# Side-chain swaps in a nanobody against a Holliday junction resolvase

The target was a Holliday junction resolvase from Lactobacillaceae, possibly a single domain of it.

Target sequence: MFSFDIEPLAQARPRIAPRPYPHIYDPNNVKKYKEELHSLAVQKMKESGLKLFDGALFIKISFYRPIQKSVSKKEHARRSIGHVLPVKKPDLDNYIKSTLDALNGAIWTDDAIIVDMFTRKRYSEQPRIDVEVLEIG

Starting nanobody, numbered sequentially along the chain: QVQLAETGGGLVQPGGARTLSCAASESIAGFYFMGWYRQAPGKPRELVAEIMSDGTTTYGDSLKGRFTISRDNAANTVNLQMNNLAPEDTALYYCNALVKRGGELVQYWGQGTQVTVSS

Predicted structure:
């Protein structure tokens, strides 16, 4: 199990730059997030003595997002103990997209080998991403 | 067709302990994970604990290290040791499992066992 002490960041709409030629790129915050998460994952794989996974994978990912500071103290308490689920943006699929992109070449060779996935998003006072990997083939 | 049967619920005093057990109708060795969720009235089901087929464990944030999940492949069970119980732990506790069947992921749920922590 890998636990990354980083706030989950959803994939944002790519931007188009006209120069030097028309091309697509991530907003700066998304780029920095992916670079930071990739580096954290490389370090955890090294500390665990693990090689990149290259067989068929089942993965389980839990995204723990921060509680908005703008909510009441009562609502903050309810979210911190799991009594409220995050039913607003960012969408879970955008959390998945940015995070799988970041973990390519860090945990697994390519996300094309992920054949089964289970994911969820939750509030937490300790924002993080938990990733669990089973090699199944 | 996987059947999950929870046992060990009941009434407990604050500060008490209790072990919940979940028996599966078939071998659990090949399940991707098994776990426990709980649901208090008017609340969503919240994660309590999960254990992967390789033995790795995950816990919900609200548990503060008071709960321990374990598996017993010989008995075909997954157990939840709950310590230092408080009234906020009062809930219906569900066992679940994620299993691959015929190329599909299938989630199975038990019927739940009530744990009530009285003042």
């Amino acid at each position: 199990m890998f636990s990354f002490d980083i706030e989950p960041l959803a994939q944002a709409r790519p931007r188009i730059a006209p120069r030097p030629y028309p091309h697509i790129y991530d907003p700066n915050n998304v780029k920095k997030y992916k670079e930071e998460l990739h580096s954290l994952a490389v370090q955890k794989m090294k500390e665990s003595g693990l090689k990149l996974f290259d067989g068929a994978l089942f993965i389980k990912i839990s995204f723990y997002r921060p509680i908005q500071k703008s909510v009441s103290k009562k609502e903050h308490a309810r979210r911190s103990i799991g009594h409220v689920l995050p039913v607003k943006k960012p969408d879970l699929d955008n959390y998945i997209k940015s995070t799988l992109d970041a973990l390519n070449g860090a945990i697994w060779t390519d996300d094309a080998i992920i054949v089964d996935m289970f994911t969820r998003k939750r509030y937490s006072e300790q924002p993080r991403i938990d990733v669990e990997v089973l090699e199944i083939g | 067709q996987v059947q999950l049967a929870e046992t060990g619920g009941g009434l407990v005093q604050p500060g008490g302990a209790r072990t919940l057990s979940c028996a599966a109708s078939e071998s659990i060795a090949g399940f991707y994970f098994m776990g426990w969720y709980r649901q208090a009235p008017g609340k969503p089901r919240e994660l309590v604990a999960e254990i992967m087929s390789d033995g790795t464990t995950t816990y919900g944030d609200s548990l503060k290290g008071r709960f321990t999940i374990s598996r017993d492949n010989a008995a075909n069970t997954v157990n939840l040791q709950m310590n230092n119980l408080a009234p906020e732990d009062t809930a219906l506790y569900y066992c679940n499992a994620l299993v691959k069947r015929g190329g599909e992921l299938v989630q199975y749920w038990g019927q739940g066992t009530q744990v009530t922590v009285s003042s």

Every structure and binding outcome here was computed rather than measured.

## S53R and T56S

The first mutant, with the CDR2 swaps S53R and T56S, was predicted to bind better than the starting design. Both old residues had only grazed the target. R53 now packed against target L134, probably helped by its long hydrocarbon stem, and S56 hydrogen-bonded to target E132. Either could explain the gain, and both entered the baseline, the best design so far.

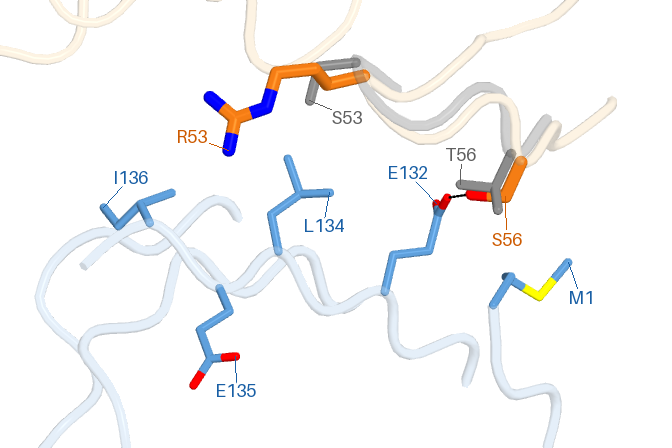
S53R and T56S near target E132 and L134, with old side chains gray, new ones orange and target residues blue. Throughout, dashed lines are the polar contacts of just the one model drawn; the text counts only contacts that most of the models share.

## T58L and L98F

Predicted affinity increased with T58L in CDR2 and L98F in CDR3, and both were kept. Binder L58 packed against target D130, whereas threonine had made only glancing contacts. F98 retained leucine's partners, target F58 and F118, whose rings plausibly suited an aromatic neighbor. Framework E46 also gained packing and a hydrogen bond with target H83.

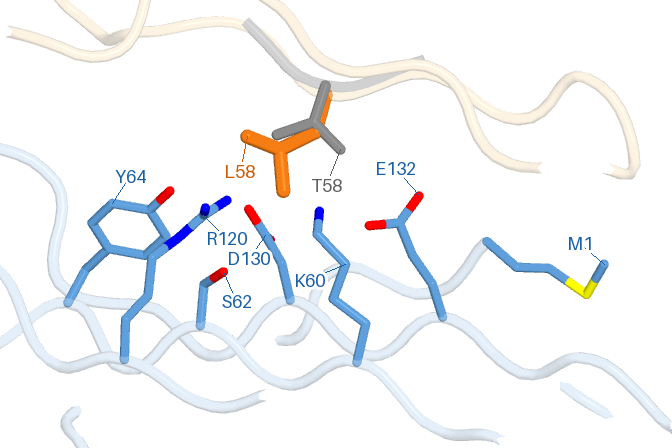
T58L among target K60, R120, D130 and E132.

## L58K and K100Y

The mutant carrying L58K and K100Y was far inferior to the baseline by the score. It had no reliable bound structure, so its contacts could not be read. Tyrosine could not reproduce the salt bridge from CDR3 K100 to target D116, and lysine brought a charge where leucine had packed. Either might have been responsible.

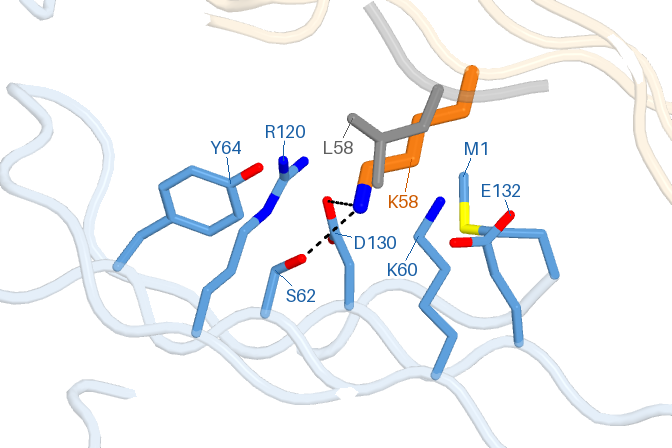
L58K beside target K60, R120, D130 and E132.

## F33Y and S56D

With F33Y and S56D, predicted binding was much weaker. The complex could not be modelled with confidence. CDR1 F33 had lain against target F58, K60 and F118, a largely nonpolar setting that might not welcome a hydroxyl. Aspartate at binder position 56 risked repelling target E132, serine's hydrogen-bond partner.

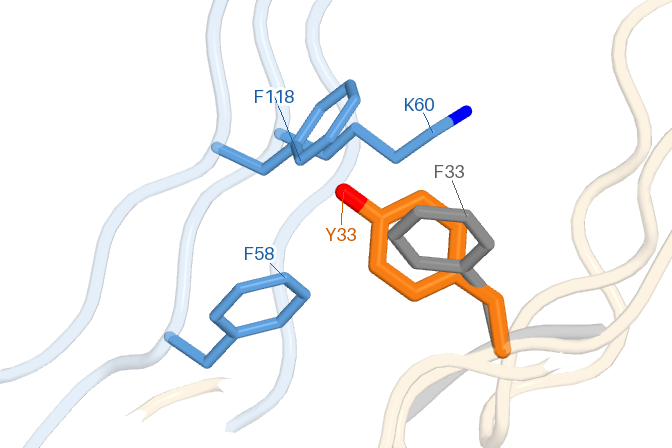
F33Y with target F58, K60 and F118, the mutant laid onto the baseline's pose.

## Y32W and F33Y

Two CDR1 swaps, Y32W and F33Y, gave a mutant predicted to bind far worse. Again no dependable pose emerged. Y32 had packed against target F58, D116 and I136 and hydrogen-bonded to D116. The bulkier tryptophan lacked its hydroxyl, though F33Y, common to two poor mutants, was equally suspect.

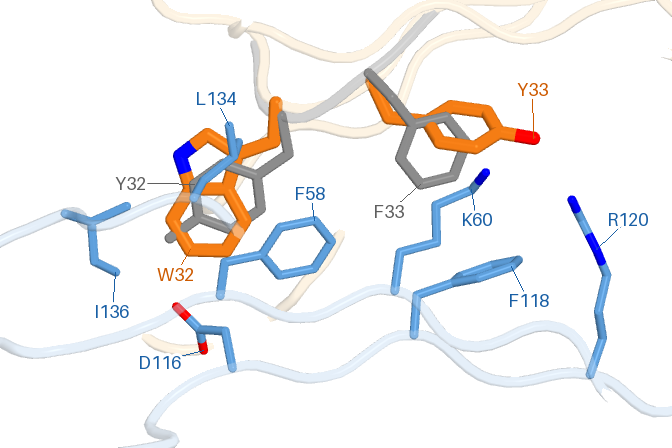
Y32W and F33Y near target F58, D116, F118 and I136, the mutant laid onto the baseline's pose.

## E50D and L58D

Predicted affinity decreased sharply with E50D and L58D in CDR2. D50 kept glutamate's salt bridges to target K60 and R120, and D58 formed its own to the same pair. However, both aspartates sat near target E132, and D58 also neighbored target D130, so repulsion may have outweighed attraction. Binder S56 and E46 lost their hydrogen bonds as well.

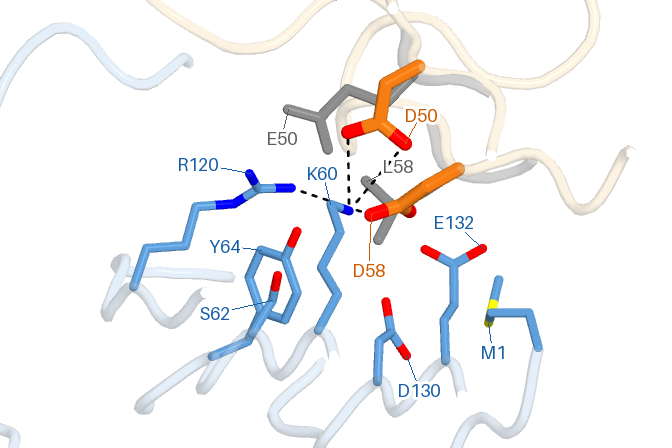
E50D and L58D among target K60, R120, D130 and E132.

## T57S and F98L

The T57S and F98L mutant was predicted to bind more weakly than the baseline. Binder position 57 only brushed the target with either residue. L98 still met target F58 and F118, perhaps covering them less well than a ring had, and binder L58 lost its packing against target D130.

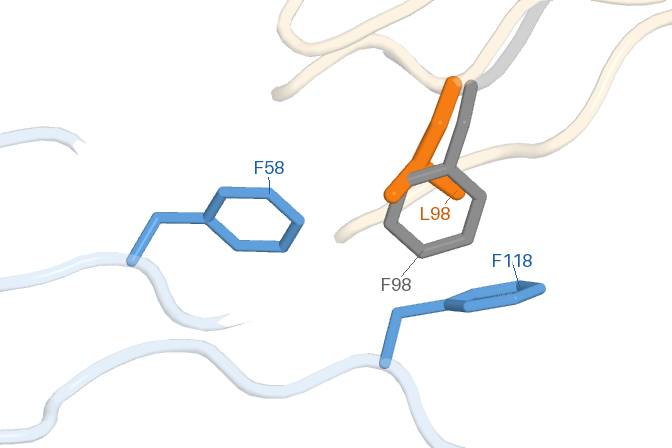
F98L against target F58 and F118.

## F33Y and L58R

Pairing F33Y with L58R made the predicted binding far weaker. Y33 hydrogen-bonded to target K60 but no longer packed against target F118. R58 formed salt bridges with target D130 and E132, yet approached the like charges of target K60, R120 and R128, while binder E50 lost its bridge to R120. This patch of mixed charge seemed to offer any charged residue at position 58 repulsion along with attraction, although F33Y clouded the attribution.

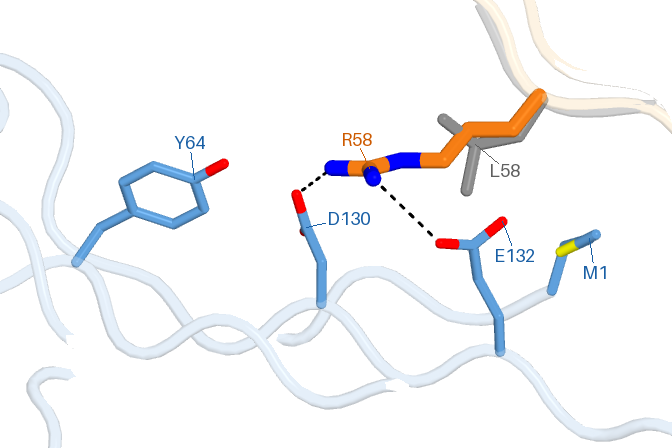
L58R near target M1, Y64, D130 and E132, the old binder laid onto the new pose.

## R53Y and S56K

R53Y and S56K produced a mutant that was greatly inferior by the score. Tyrosine packed against target L134, as arginine had. Lysine, despite its complementary charge, scarcely reached target E132, and serine's hydrogen bond was gone. A short polar side chain may have fitted that spot better.

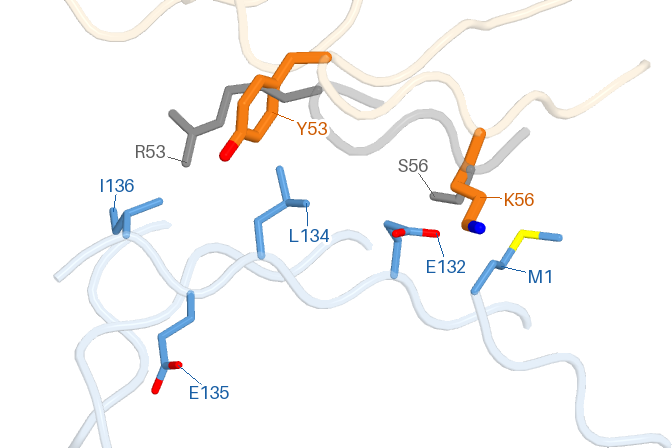
R53Y and S56K near target E132 and L134.

## D54N and T57V

With D54N and T57V in CDR2, the nanobody was predicted to bind more tightly, and this mutant became the baseline. N54 preserved aspartate's packing against target L134 and added a hydrogen bond to the backbone of target V133. An amide can donate such a bond, whereas a carboxylate can only accept.

V57 remained marginal to the interface. Elsewhere, binder Y32 gained packing against target L134 as binder M52 lost it, and binder L58 reached target E132. The new hydrogen bond was a plausible cause, but neither swap was tested alone.

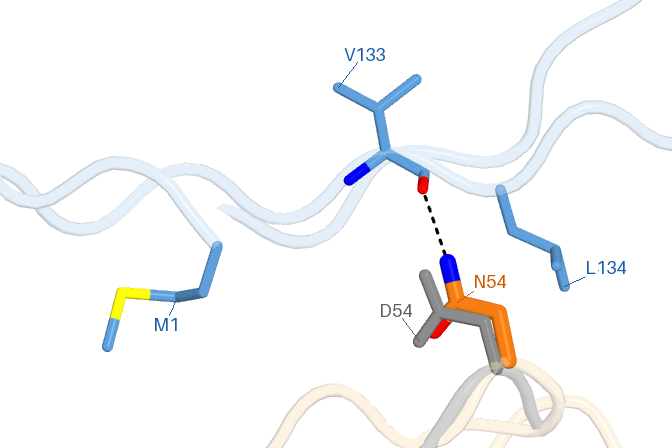
D54N beside target V133 and L134.

## Y32A and L58Y

The mutant with Y32A and L58Y was predicted to bind much worse than the new baseline. Its placement on the target was uncertain. Alanine removed the ring that had touched target F58, D116, L134 and I136, together with the hydroxyl bonded to D116. Tyrosine at binder position 58 may also have been too bulky.

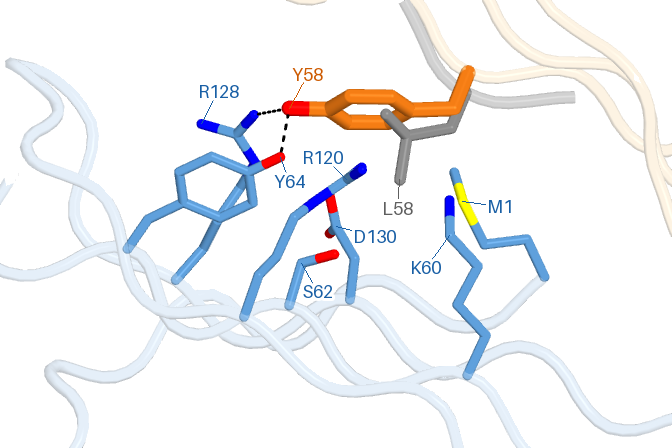
L58Y near target K60, Y64, R120 and D130.

## Y32G and E50V

Y32G with E50V decreased predicted affinity steeply. No trustworthy complex was obtained. Glycine left no side chain to do the work of Y32, and valine could not replace the salt bridges from E50 to target K60 and R120. Either loss might have sufficed.

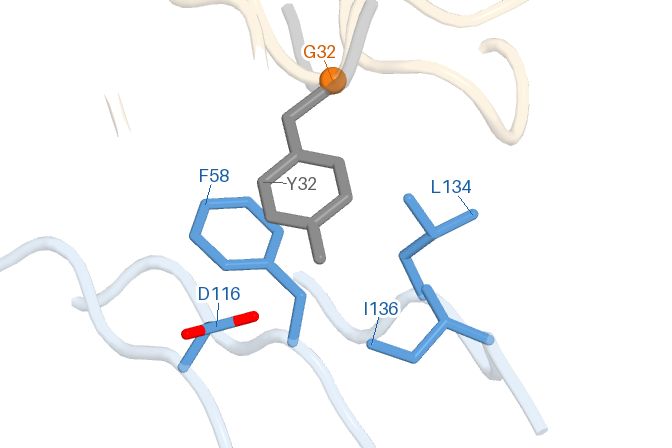
Y32G with target F58, D116, L134 and I136, the mutant laid onto the baseline's pose.

## E50D and F98Y

Two conservative swaps, E50D and F98Y, were predicted to weaken binding greatly. Y98 still packed against target F58 and F118, though its hydroxyl may have suited them poorly. D50 kept both salt bridges but again lay near target E132, and it lost glutamate's packing against target K60. This recurring clash of charges suggested that glutamate's extra length mattered.

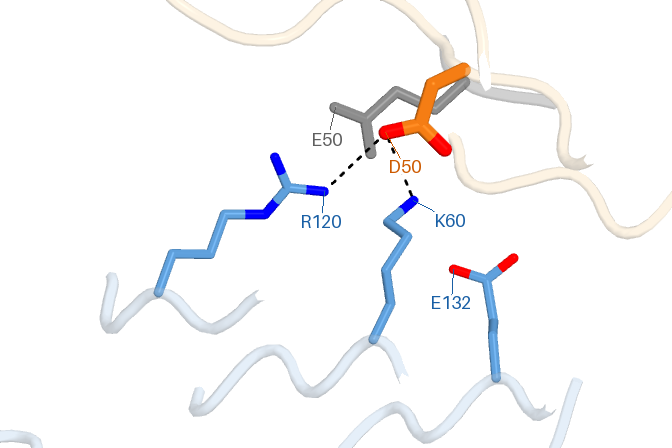
E50D with target K60, R120 and E132.

## Y32F and R53K

The Y32F and R53K mutant was far inferior by the score. F32 retained all of tyrosine's packing partners, and K53 still rested on target L134. The clearest loss was the hydrogen bond to target D116, hinting that the Y32 hydroxyl mattered, although binder L58 also lost its packing against target E132.

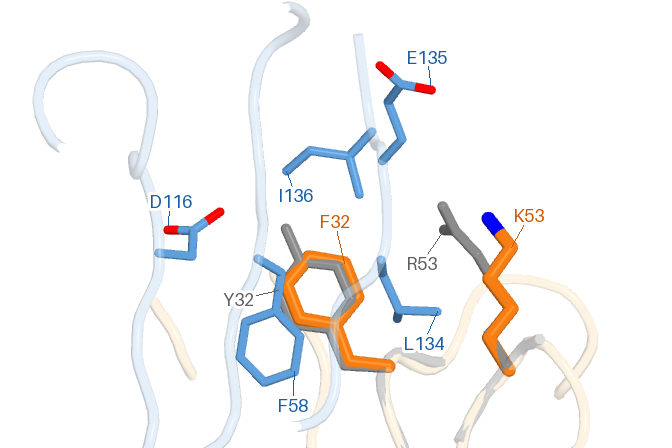
Y32F and R53K near target F58, D116, L134 and I136.

## R53L and F98L

Predicted binding was weaker with R53L and F98L. L53 still packed against target L134, and L98 against target F58 and F118, so the contacts offered no explanation. F98L had now appeared in two mutants that fell behind, consistent with a preference for phenylalanine.

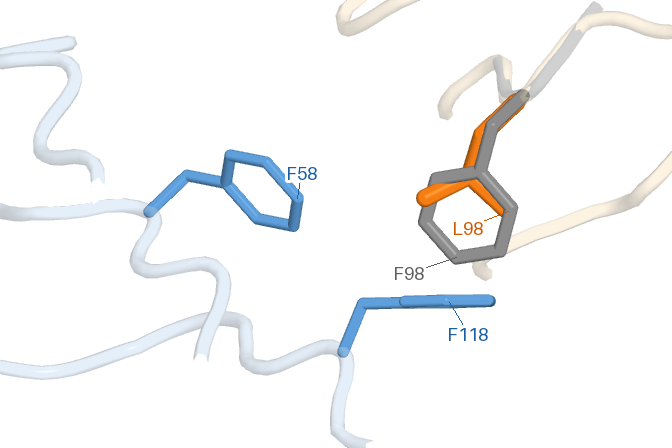
F98L beside target F58 and F118.

## R53W and K100R

R53W and K100R gave a mutant predicted to bind far more weakly. W53 packed against target L134, and R100 kept the salt bridge to target D116 but lost lysine's packing there. The hydrogen bonds from binder N54 to target V133 and from binder E46 to target H83 also disappeared. The larger side chains may have shifted the fit.

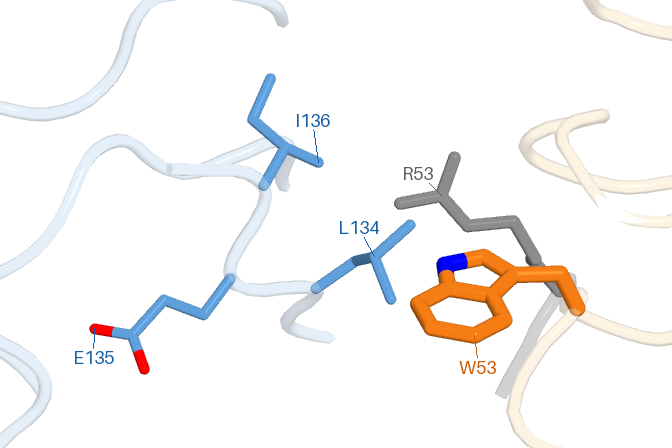
R53W near target L134, E135 and I136.

## Y32W and K100I

With Y32W and K100I, predicted affinity decreased greatly. The model found no convincing bound arrangement. Both swaps removed a polar group that had engaged target D116, the tyrosine hydroxyl and the lysine amine, which may have left that acid poorly partnered.

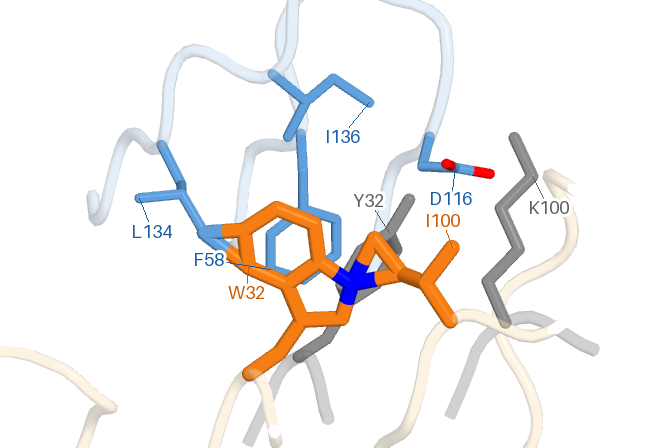
Y32W and K100I near target F58, D116, L134 and I136.

## The final design

The best design overall carried S53R, D54N, T56S, T57V, T58L and L98F. It was predicted to bind far better than the starting nanobody, and its interface was modelled with confidence.

Final sequence: QVQLAETGGGLVQPGGARTLSCAASESIAGFYFMGWYRQAPGKPRELVAEIMRNGSVLYGDSLKGRFTISRDNAANTVNLQMNNLAPEDTALYYCNAFVKRGGELVQYWGQGTQVTVSS

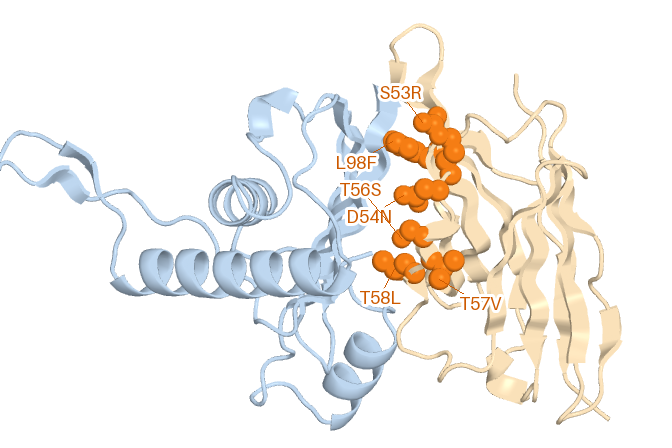
The final complex, with the target pale blue, the binder pale orange and side chains that differ from the start as orange spheres.

## What the predictions favored

The predictions favored aromatic cover for the target's strand residues F58 and F118, supplied by phenylalanines at binder positions 33 and 98. Target D116 was best served by the hydroxyl of Y32 and the charge of K100, and target K60 and R120 by the full-length acid E50.

Along the strand from target D130 to L134, the preferred binder residues were a long R53 for packing, an amide at 54 for the backbone, a small hydroxyl at 56 and an uncharged leucine at 58. Position 57 contributed little direct contact. In the framework, binder Y37 bonded to target R120, E46 to target H83, and D61 to target S124 and R128, though none was varied.

The predictions disfavored replacing binder Y32, E50 or K100, adding a hydroxyl at 33 or 98, and placing charge at 56 or 58. Because swaps always came in pairs, these preferences remained inferences, firmest where a pattern recurred. Among these mutants, a new salt bridge was no assurance of stronger predicted binding when like charges lay beside it.